Researcher: The target is a DUF2524 family protein from Evansella, and the binder is a nanobody.

Target sequence: MTNSNYLHGAVEQIQQVITNAEEQLLESKKVEHNNAEEYTSAQVELEEANMQLDRMIHSANPDQRDQLIRLQQQLHQLQNKMILGL

Starting nanobody: QVQLVESGGGSVQAGGSLRLSCAASGKGLSEYIIGWFRQAPGKEREGVAALNLSTGTTYYADSVKGRFTVSLDNAKNTVYLQMNSLKPEDTALYYCAARLPGGYPYDSGNPDNYWGQGTQVTVSA

Folding the sequences together gives this model.
Amino acid sequence: MTNSNYLHGAVEQIQQVITNAEEQLLESKKVEHNNAEEYTSAQVELEEANMQLDRMIHSANPDQRDQLIRLQQQLHQLQNKMILGL
Amino acid sequence: QVQLVESGGGSVQAGGSLRLSCAASGKGLSEYIIGWFRQAPGKEREGVAALNLSTGTTYYADSVKGRFTVSLDNAKNTVYLQMNSLKPEDTALYYCAARLPGGYPYDSGNPDNYWGQGTQVTVSA
């Protein structure tokens, strides 16, 4: 779990999930939005990514942990917006 | 199928604390997300905090993060909103709502969304 290529790949996948969710959130705020399935799928993917990120943080060394915690904060802020309609 | 009753509202001075309760009953309740929403006069309803009853995950608006905490009492099927460091801008009618995971949070036309009647919170300067 300390291999930097492994960490980079996992972080990149989580970042892609975040980017898609941000797109679905923006789309949902348009007057004529029609992205209910994509919005739901993005929420599910964020939950899965958060569970993976929790595991990565618990097993991370100090050098990796700060990066992962900042990513988790970004993910949580997005989940909050999507769940609460912010 | 789901019924929600809020309580615990009242008046406090800025800096004070209140705890709101959302007593929930109904079938399949553990599959729901219980959320707290608030609406001040002349403003749109806004989400405040939520708790996913199946996963235990909590969600907070930036404006209340660090001040408000949502929690569950399984024995009483009651979701609490602990509100600390209250500000005048927290003054609103607070509602709890239950909805299934996914979907848009403001879809009030969805038959699987249930709302309480609300409890007033007033914070004076």

Where do they meet?

Modeller: On helical surfaces of the target around Y39 to Q43 and Q79 to L84, and on the adjoining loops. All structures and binding outcomes here are computed, and none is measured. Numbering is sequential along each chain and follows no antibody scheme.

In the binder's CDR2, Y59 lies against target Q79, N80 and I83. In CDR3, Y104 nestles among target S28, H33, N35, A36 and Y39, hydrogen bonding to N35 and A36, while P105 rests on target Y39, L84 and G85.

Researcher: The first round is G102A+Y106F, both in CDR3. What happens?

Modeller: Predicted affinity falls, so the starting design remains the baseline. Binder G102 originally grazes target T40 and Q43, and Y106 hydrogen bonds to the backbone of target G85. Alanine restricts the loop and phenylalanine lacks a hydroxyl. Either could matter, but the variant cannot be placed reliably.

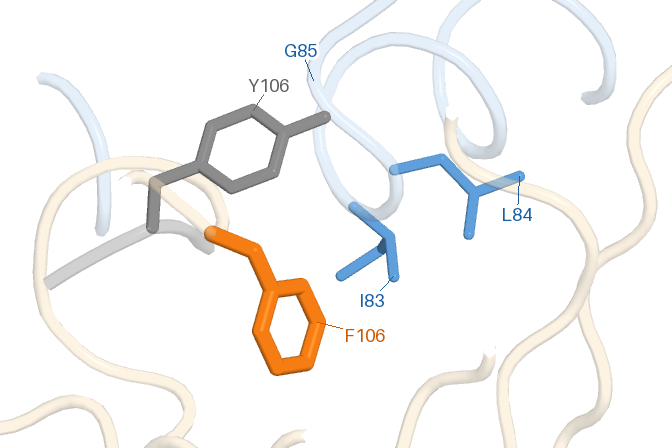
Y106F is shown near target I83, L84 and G85, with the old side chain gray, the new one orange and target residues blue. Here and below, any dashes link polar atoms that lie close in one sampled model; the discussion ignores those that don't recur across predictions.

Researcher: What about Y59L+Y104W+Y106K?

Modeller: Predicted binding is greatly reduced. Three contacting tyrosines give way to a smaller hydrophobe, a larger ring and a flexible cation. Their original fit is probably lost, though no trustworthy pose shows how.

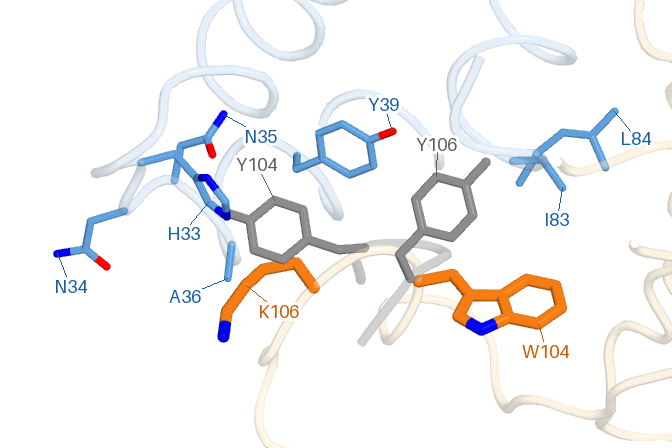
Y104W and Y106K are overlaid on the earlier pose, near target H33, N35, Y39 and L84.

Researcher: And Y59W+Y104F?

Modeller: Predicted affinity decreases. Both positions stay aromatic, but tryptophan needs more room beside target N80 and I83, and phenylalanine offers no hydroxyl to the target's N35 region. This is inference, since the new pose is uncertain.

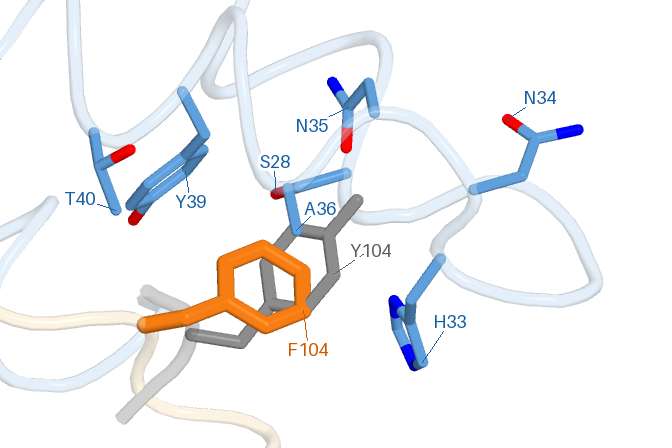
Y104F is shown among target S28, H33, N35, A36 and Y39.

Researcher: What does R99W+P101F+G103H do in CDR3?

Modeller: Predicted affinity rises sharply, and this becomes the baseline. W99 keeps arginine's hydrogen bond to the backbone of target I83 and also leans against that residue. Where P101 has no lasting contact, F101 reaches target Q43, E47 and I83. H103 only skims the surface, and binder G102 takes over backbone bonding to target T40.

Binder Y104 gains contact with target G85 but loses its bonds to N35, and binder Y59 leaves target Q79. Covering hydrophobic I83 with two rings plausibly outweighs those losses, though no swap is isolated.

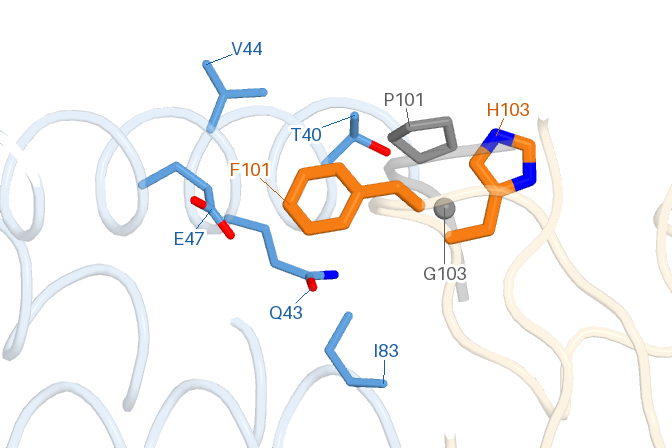
P101F and G103H are shown beside target T40, Q43, E47 and I83.

Researcher: How does E31N+Y106P compare with that?

Modeller: Predicted binding is improved, and both swaps are carried forward. Position 31, in CDR1, has no stable contact either way, and P106 gives up tyrosine's contact with target G85. Binder Y59 now bonds to target E47 and regains Q79, while Y104 recovers its bond to the target's N35 backbone. Binder W99 and D107 lose bonds to target I83 and H33, respectively. The benefit looks indirect, perhaps through proline stiffening CDR3.

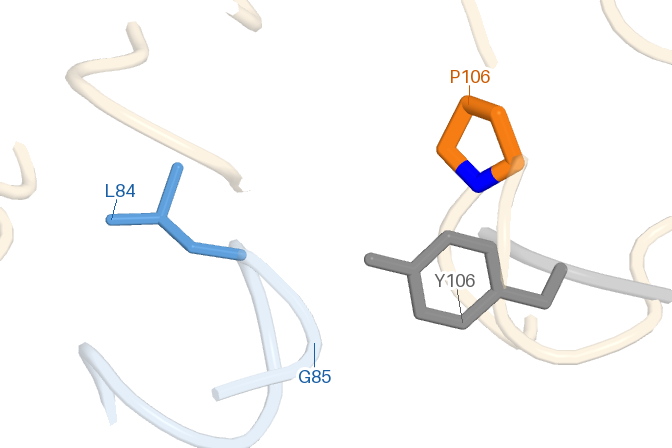
Y106P is shown near target L84 and G85.

Researcher: What comes of A50M+F101I?

Modeller: A large fall in predicted affinity, with no dependable pose. Binder A50, in CDR2, sits just within reach of target I83 and L84, so methionine may crowd them. Isoleucine may also fail to span target Q43, E47 and I83 as the flat F101 ring does.

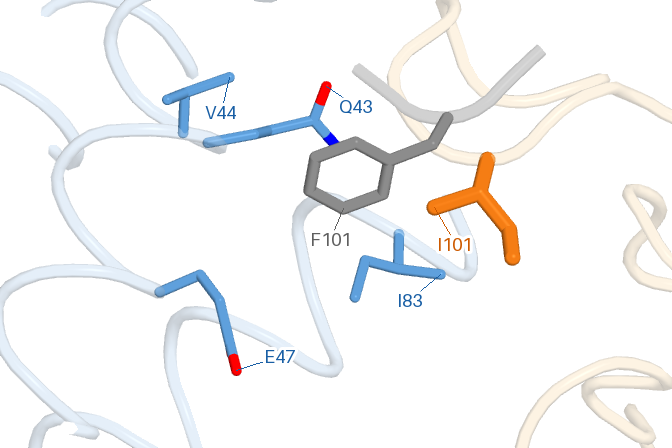
F101I is shown with target Q43, V44, E47 and I83.

Researcher: And N52D+S108P?

Modeller: Predicted affinity increases, making this the new baseline. Neither D52 in CDR2 nor P108 in CDR3 holds a target contact, and of the old pair only S108 brushes target G85. Elsewhere, binder W99 regains its bond to the target's I83 backbone, and Y59 trades its bond to target E47 for contact with L84. Proline might again steady the loop, but the contacts do not settle the cause.

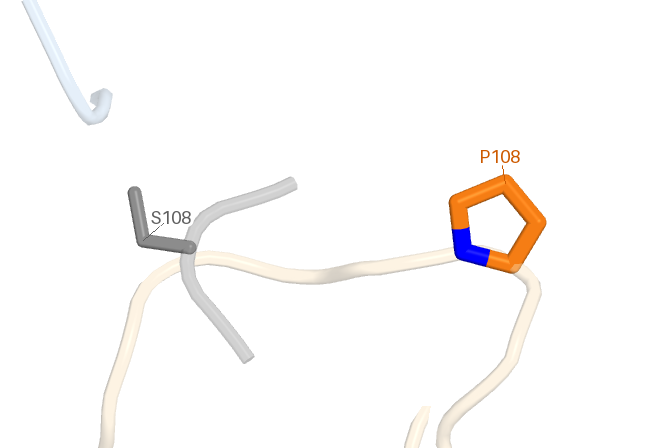
S108P is shown with the old binder overlaid on the new pose and no target residue close enough to draw.

Researcher: How does A50Q+Y104F fare?

Modeller: The pair is predicted to be very harmful. Glutamine brings a longer, polar side chain near hydrophobic target I83 and L84, while F104 lacks the hydroxyl that probably bonds to target N35 and A36. Without a reliable pose, both remain suspects.

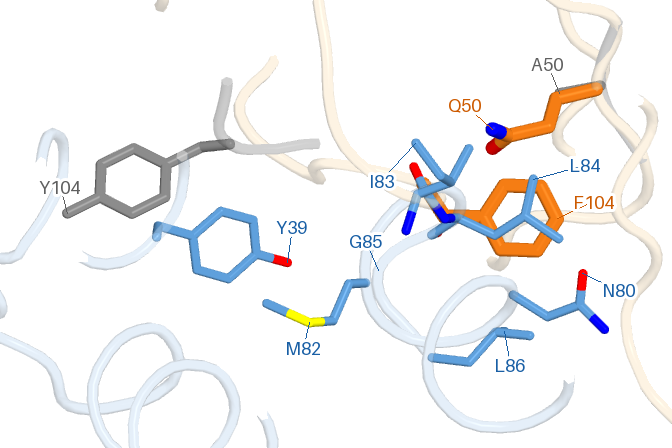
Y104F and A50Q are overlaid on the earlier pose, near target Y39, N80, I83 and L84.

Researcher: What about Y59R+Y104S?

Modeller: Predicted affinity falls steeply. R59 keeps most of tyrosine's neighbours and bonds to target N80, but loses L84. Little S104 abandons the whole pocket between target S28 and Y39 and turns up by Q43 and I83, suggesting a displaced loop. Binder I33 and W99 both lose hold of target I83.

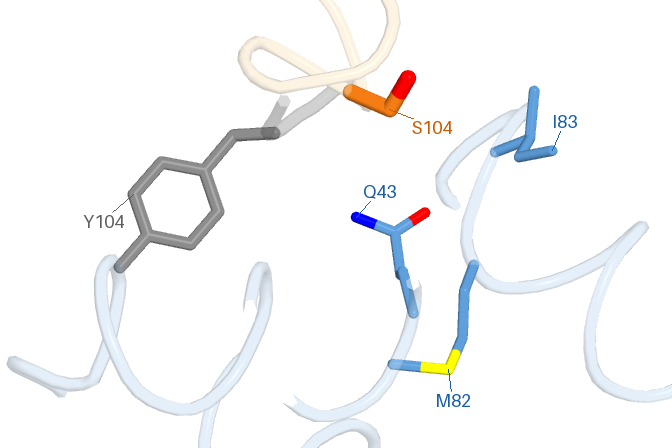
Y104S is shown near target Q43, M82 and I83, with the old binder overlaid on the new pose.

Researcher: And N31R+H103G?

Modeller: Predicted binding is essentially unchanged, so the baseline keeps N31 and H103. Position 31 still makes no lasting contact, and glycine forms the same backbone bond to target Q43 as histidine. That suggests the earlier gain from R99W+P101F+G103H owes little to the histidine side chain.

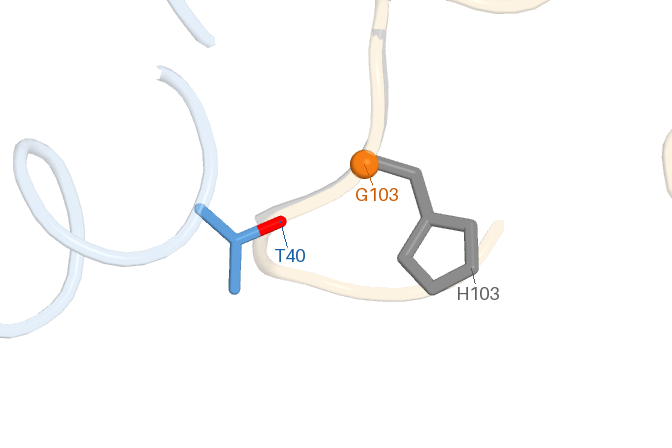
H103G is shown beside target T40.

Researcher: What happens with F101Y+Y104F?

Modeller: Predicted affinity decreases. Y101 adds a hydrogen bond to the backbone of target Q43 but loses contact with E47. F104 stays in its pocket, yet loses target H33 and the bonds to N35 and A36. A hydroxyl gained at one position apparently does not repay one removed at the other.

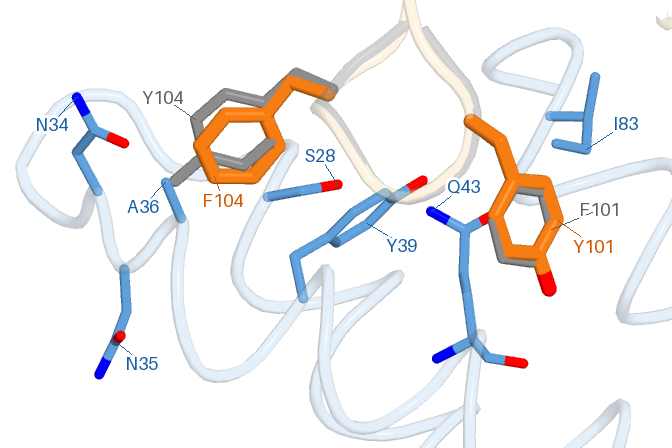
Y104F and F101Y are shown with target N35, A36, Y39, Q43 and I83.

Researcher: And Y59Q+Y104F?

Modeller: Here predicted binding is much reduced. Q59 touches only target N80, and F104 only target Y39. Binder I33 also loses target I83, W99 loses its bond there, and F101 slips off target Q43. Flexible, polar glutamine seems a poor substitute for a ring over I83 and L84, though the effects of the two swaps cannot be separated.

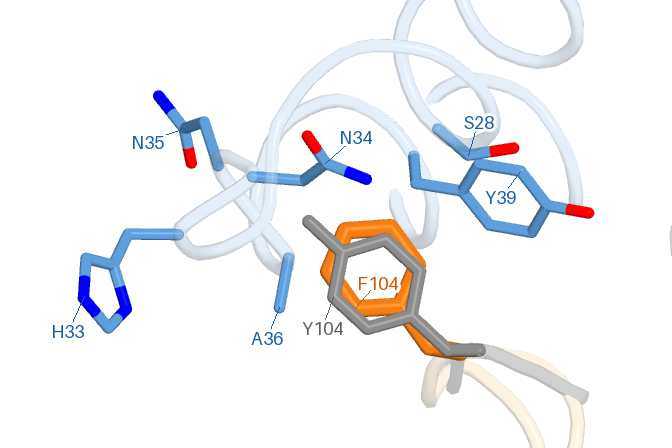
Y104F is shown near target S28, H33, N35, A36 and Y39.

Researcher: What does F101Y+G102E give?

Modeller: A large decrease in predicted affinity. Y101 again lacks contact with target E47. Binder G102 bonds through its backbone to target T40 and Q43, whereas E102 keeps only part of the T40 bonding. Binder W99 and H103 lose their bonds too. Glycine may allow a close approach or a turn that a side chain obstructs.

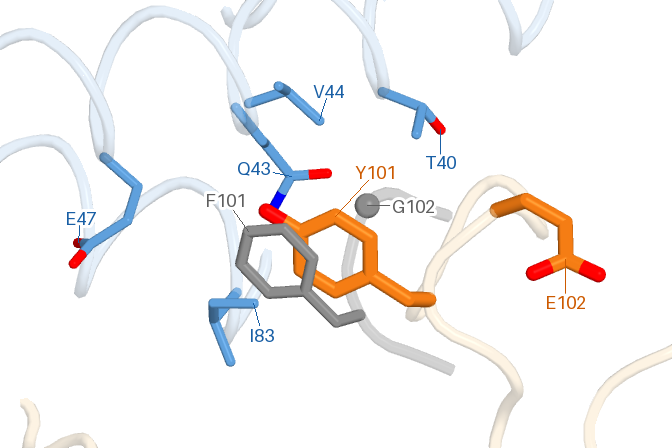
F101Y and G102E are shown with target T40, Q43, E47 and I83.

Researcher: How about F101M+Y104F?

Modeller: Predicted affinity drops a long way. M101 retains target I83 but misses Q43 and E47, and binder W99 loses its hydrogen bond. F104 keeps all of tyrosine's neighbours and none of its hydrogen bonds. Hydrophobic contact alone seems insufficient for this pair of positions.

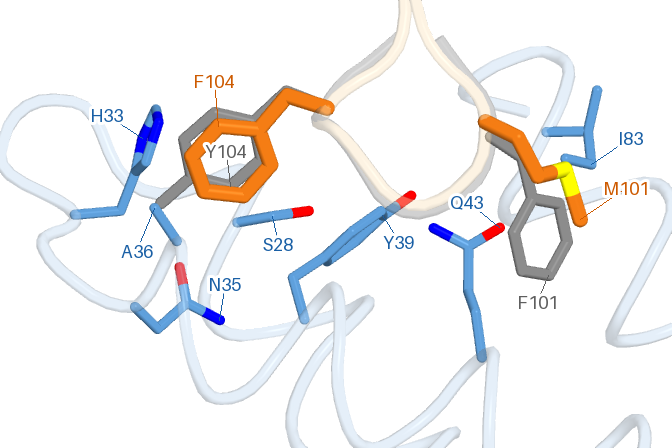
Y104F and F101M are shown among target H33, N35, Y39, Q43 and I83.

Researcher: What is the result of T58L+F101W+G102S?

Modeller: Together they are predicted to be strongly harmful. In CDR2, L58 loses threonine's faint contact with target N80. W101 reaches only target Q43, leaving E47 and I83, and S102 merely grazes T40 without glycine's bonds. Binder W99 and H103 also lose bonds. Added bulk at 101 and 102 may push the loop off the helix.

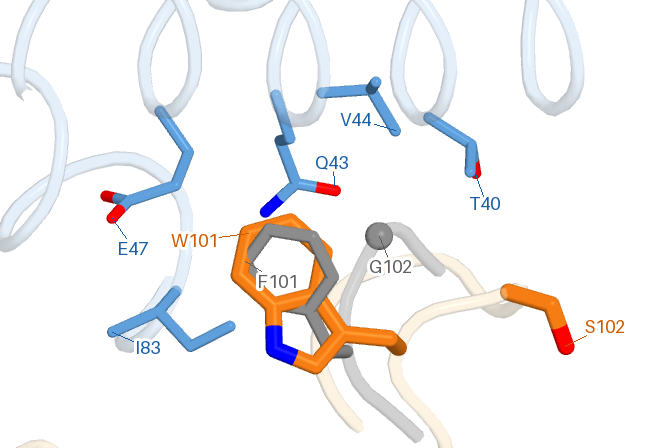
F101W and G102S are shown beside target T40, Q43, E47 and I83.

Researcher: And F101Y+G102V+Y104K?

Modeller: Predicted binding is greatly reduced. Y101 bonds to the target's Q43 backbone but loses E47, while branched V102 keeps only part of glycine's bonding, to target T40. K104 touches target A36 and Y39 without hydrogen bonds, so a long polar chain appears not to replace the ring. The bonds from binder W99 and H103 disappear as well.

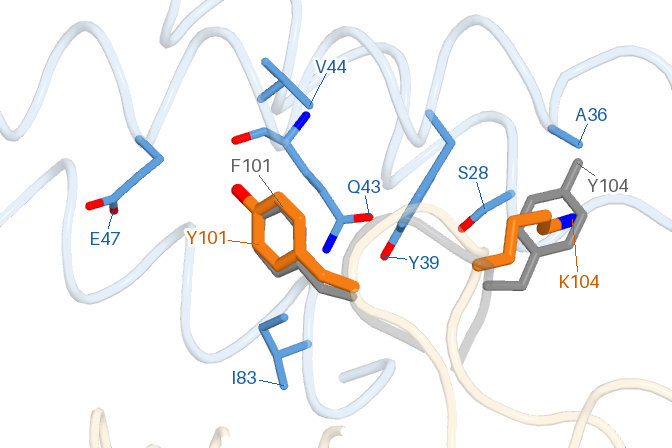
Y104K and F101Y are shown with target A36, Y39, Q43, E47 and I83.

Researcher: What about A50I+Y59R?

Modeller: Predicted affinity falls sharply, despite attractive new contacts. I50 presses against target I83 and L84, and R59 forms a salt bridge with target E47 and bonds to Q79 and N80. However, binder I33 loses target I83, W99 loses its bond there, and both P105 and position 59 lose target L84. The new contacts seem to cost a better fit around that hydrophobic pair.

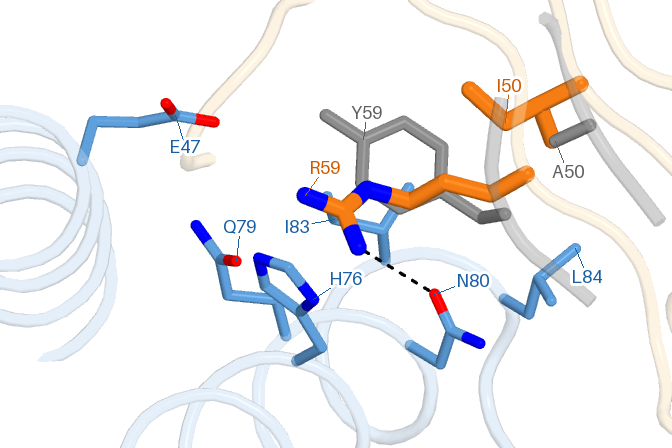
Y59R and A50I are shown near target E47, Q79, N80, I83 and L84.

Researcher: And Y104F+P105Q?

Modeller: Predicted affinity decreases greatly. F104 leaves its pocket for target L84 and G85, where proline sits in the baseline, and Q105 only brushes target A36. Binder Y60, W99 and G102 each lose hydrogen bonding. Proline may both cover the target and aim its neighbour into the pocket.

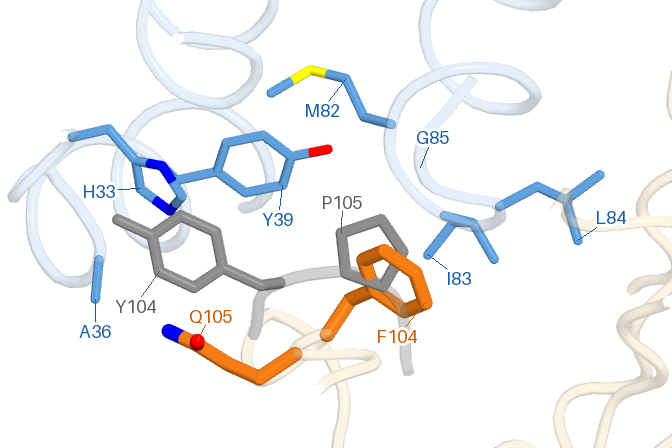
Y104F and P105Q are shown with target A36, Y39, L84 and G85.

Researcher: Which design is best overall?

Modeller: The one carrying E31N+N52D+R99W+P101F+G103H+Y106P+S108P. Its predicted binding is greatly improved over the start, and its interface is modelled with confidence.

Final nanobody: QVQLVESGGGSVQAGGSLRLSCAASGKGLSNYIIGWFRQAPGKEREGVAALDLSTGTTYYADSVKGRFTVSLDNAKNTVYLQMNSLKPEDTALYYCAAWLFGHYPPDPGNPDNYWGQGTQVTVSA

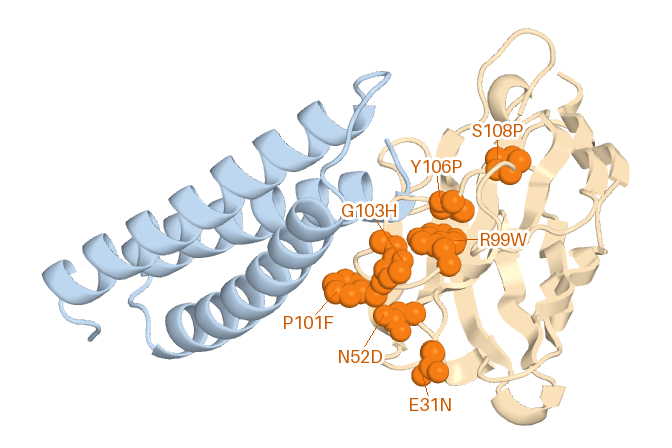
The whole final complex shows the target in pale blue, the binder in pale orange and the side chains that differ from the start as orange spheres.

Researcher: What does this target want from a binder?

Modeller: The predictions favor aromatic cover around target I83, from binder Y59, W99 and F101, with I33 alongside. They favor glycine at 102, whose backbone bonds to target T40 and Q43, and tyrosine at 104, combining a ring beside target Y39 with hydrogen bonds to N35 and A36. Proline at 105 covers target L84 and G85, and the backbone of binder Y60 holds target N80. Prolines at 106 and 108 accompany predicted gains without steady contact, while 31 and 103 look tolerant.

Because the swaps come in groups, these individual preferences are inferences. Still, the predictions argue against enlarging binder A50 or G102, replacing Y59, F101 or Y104 even with close relatives, and adding polar contacts at the expense of the fit around target I83 and L84.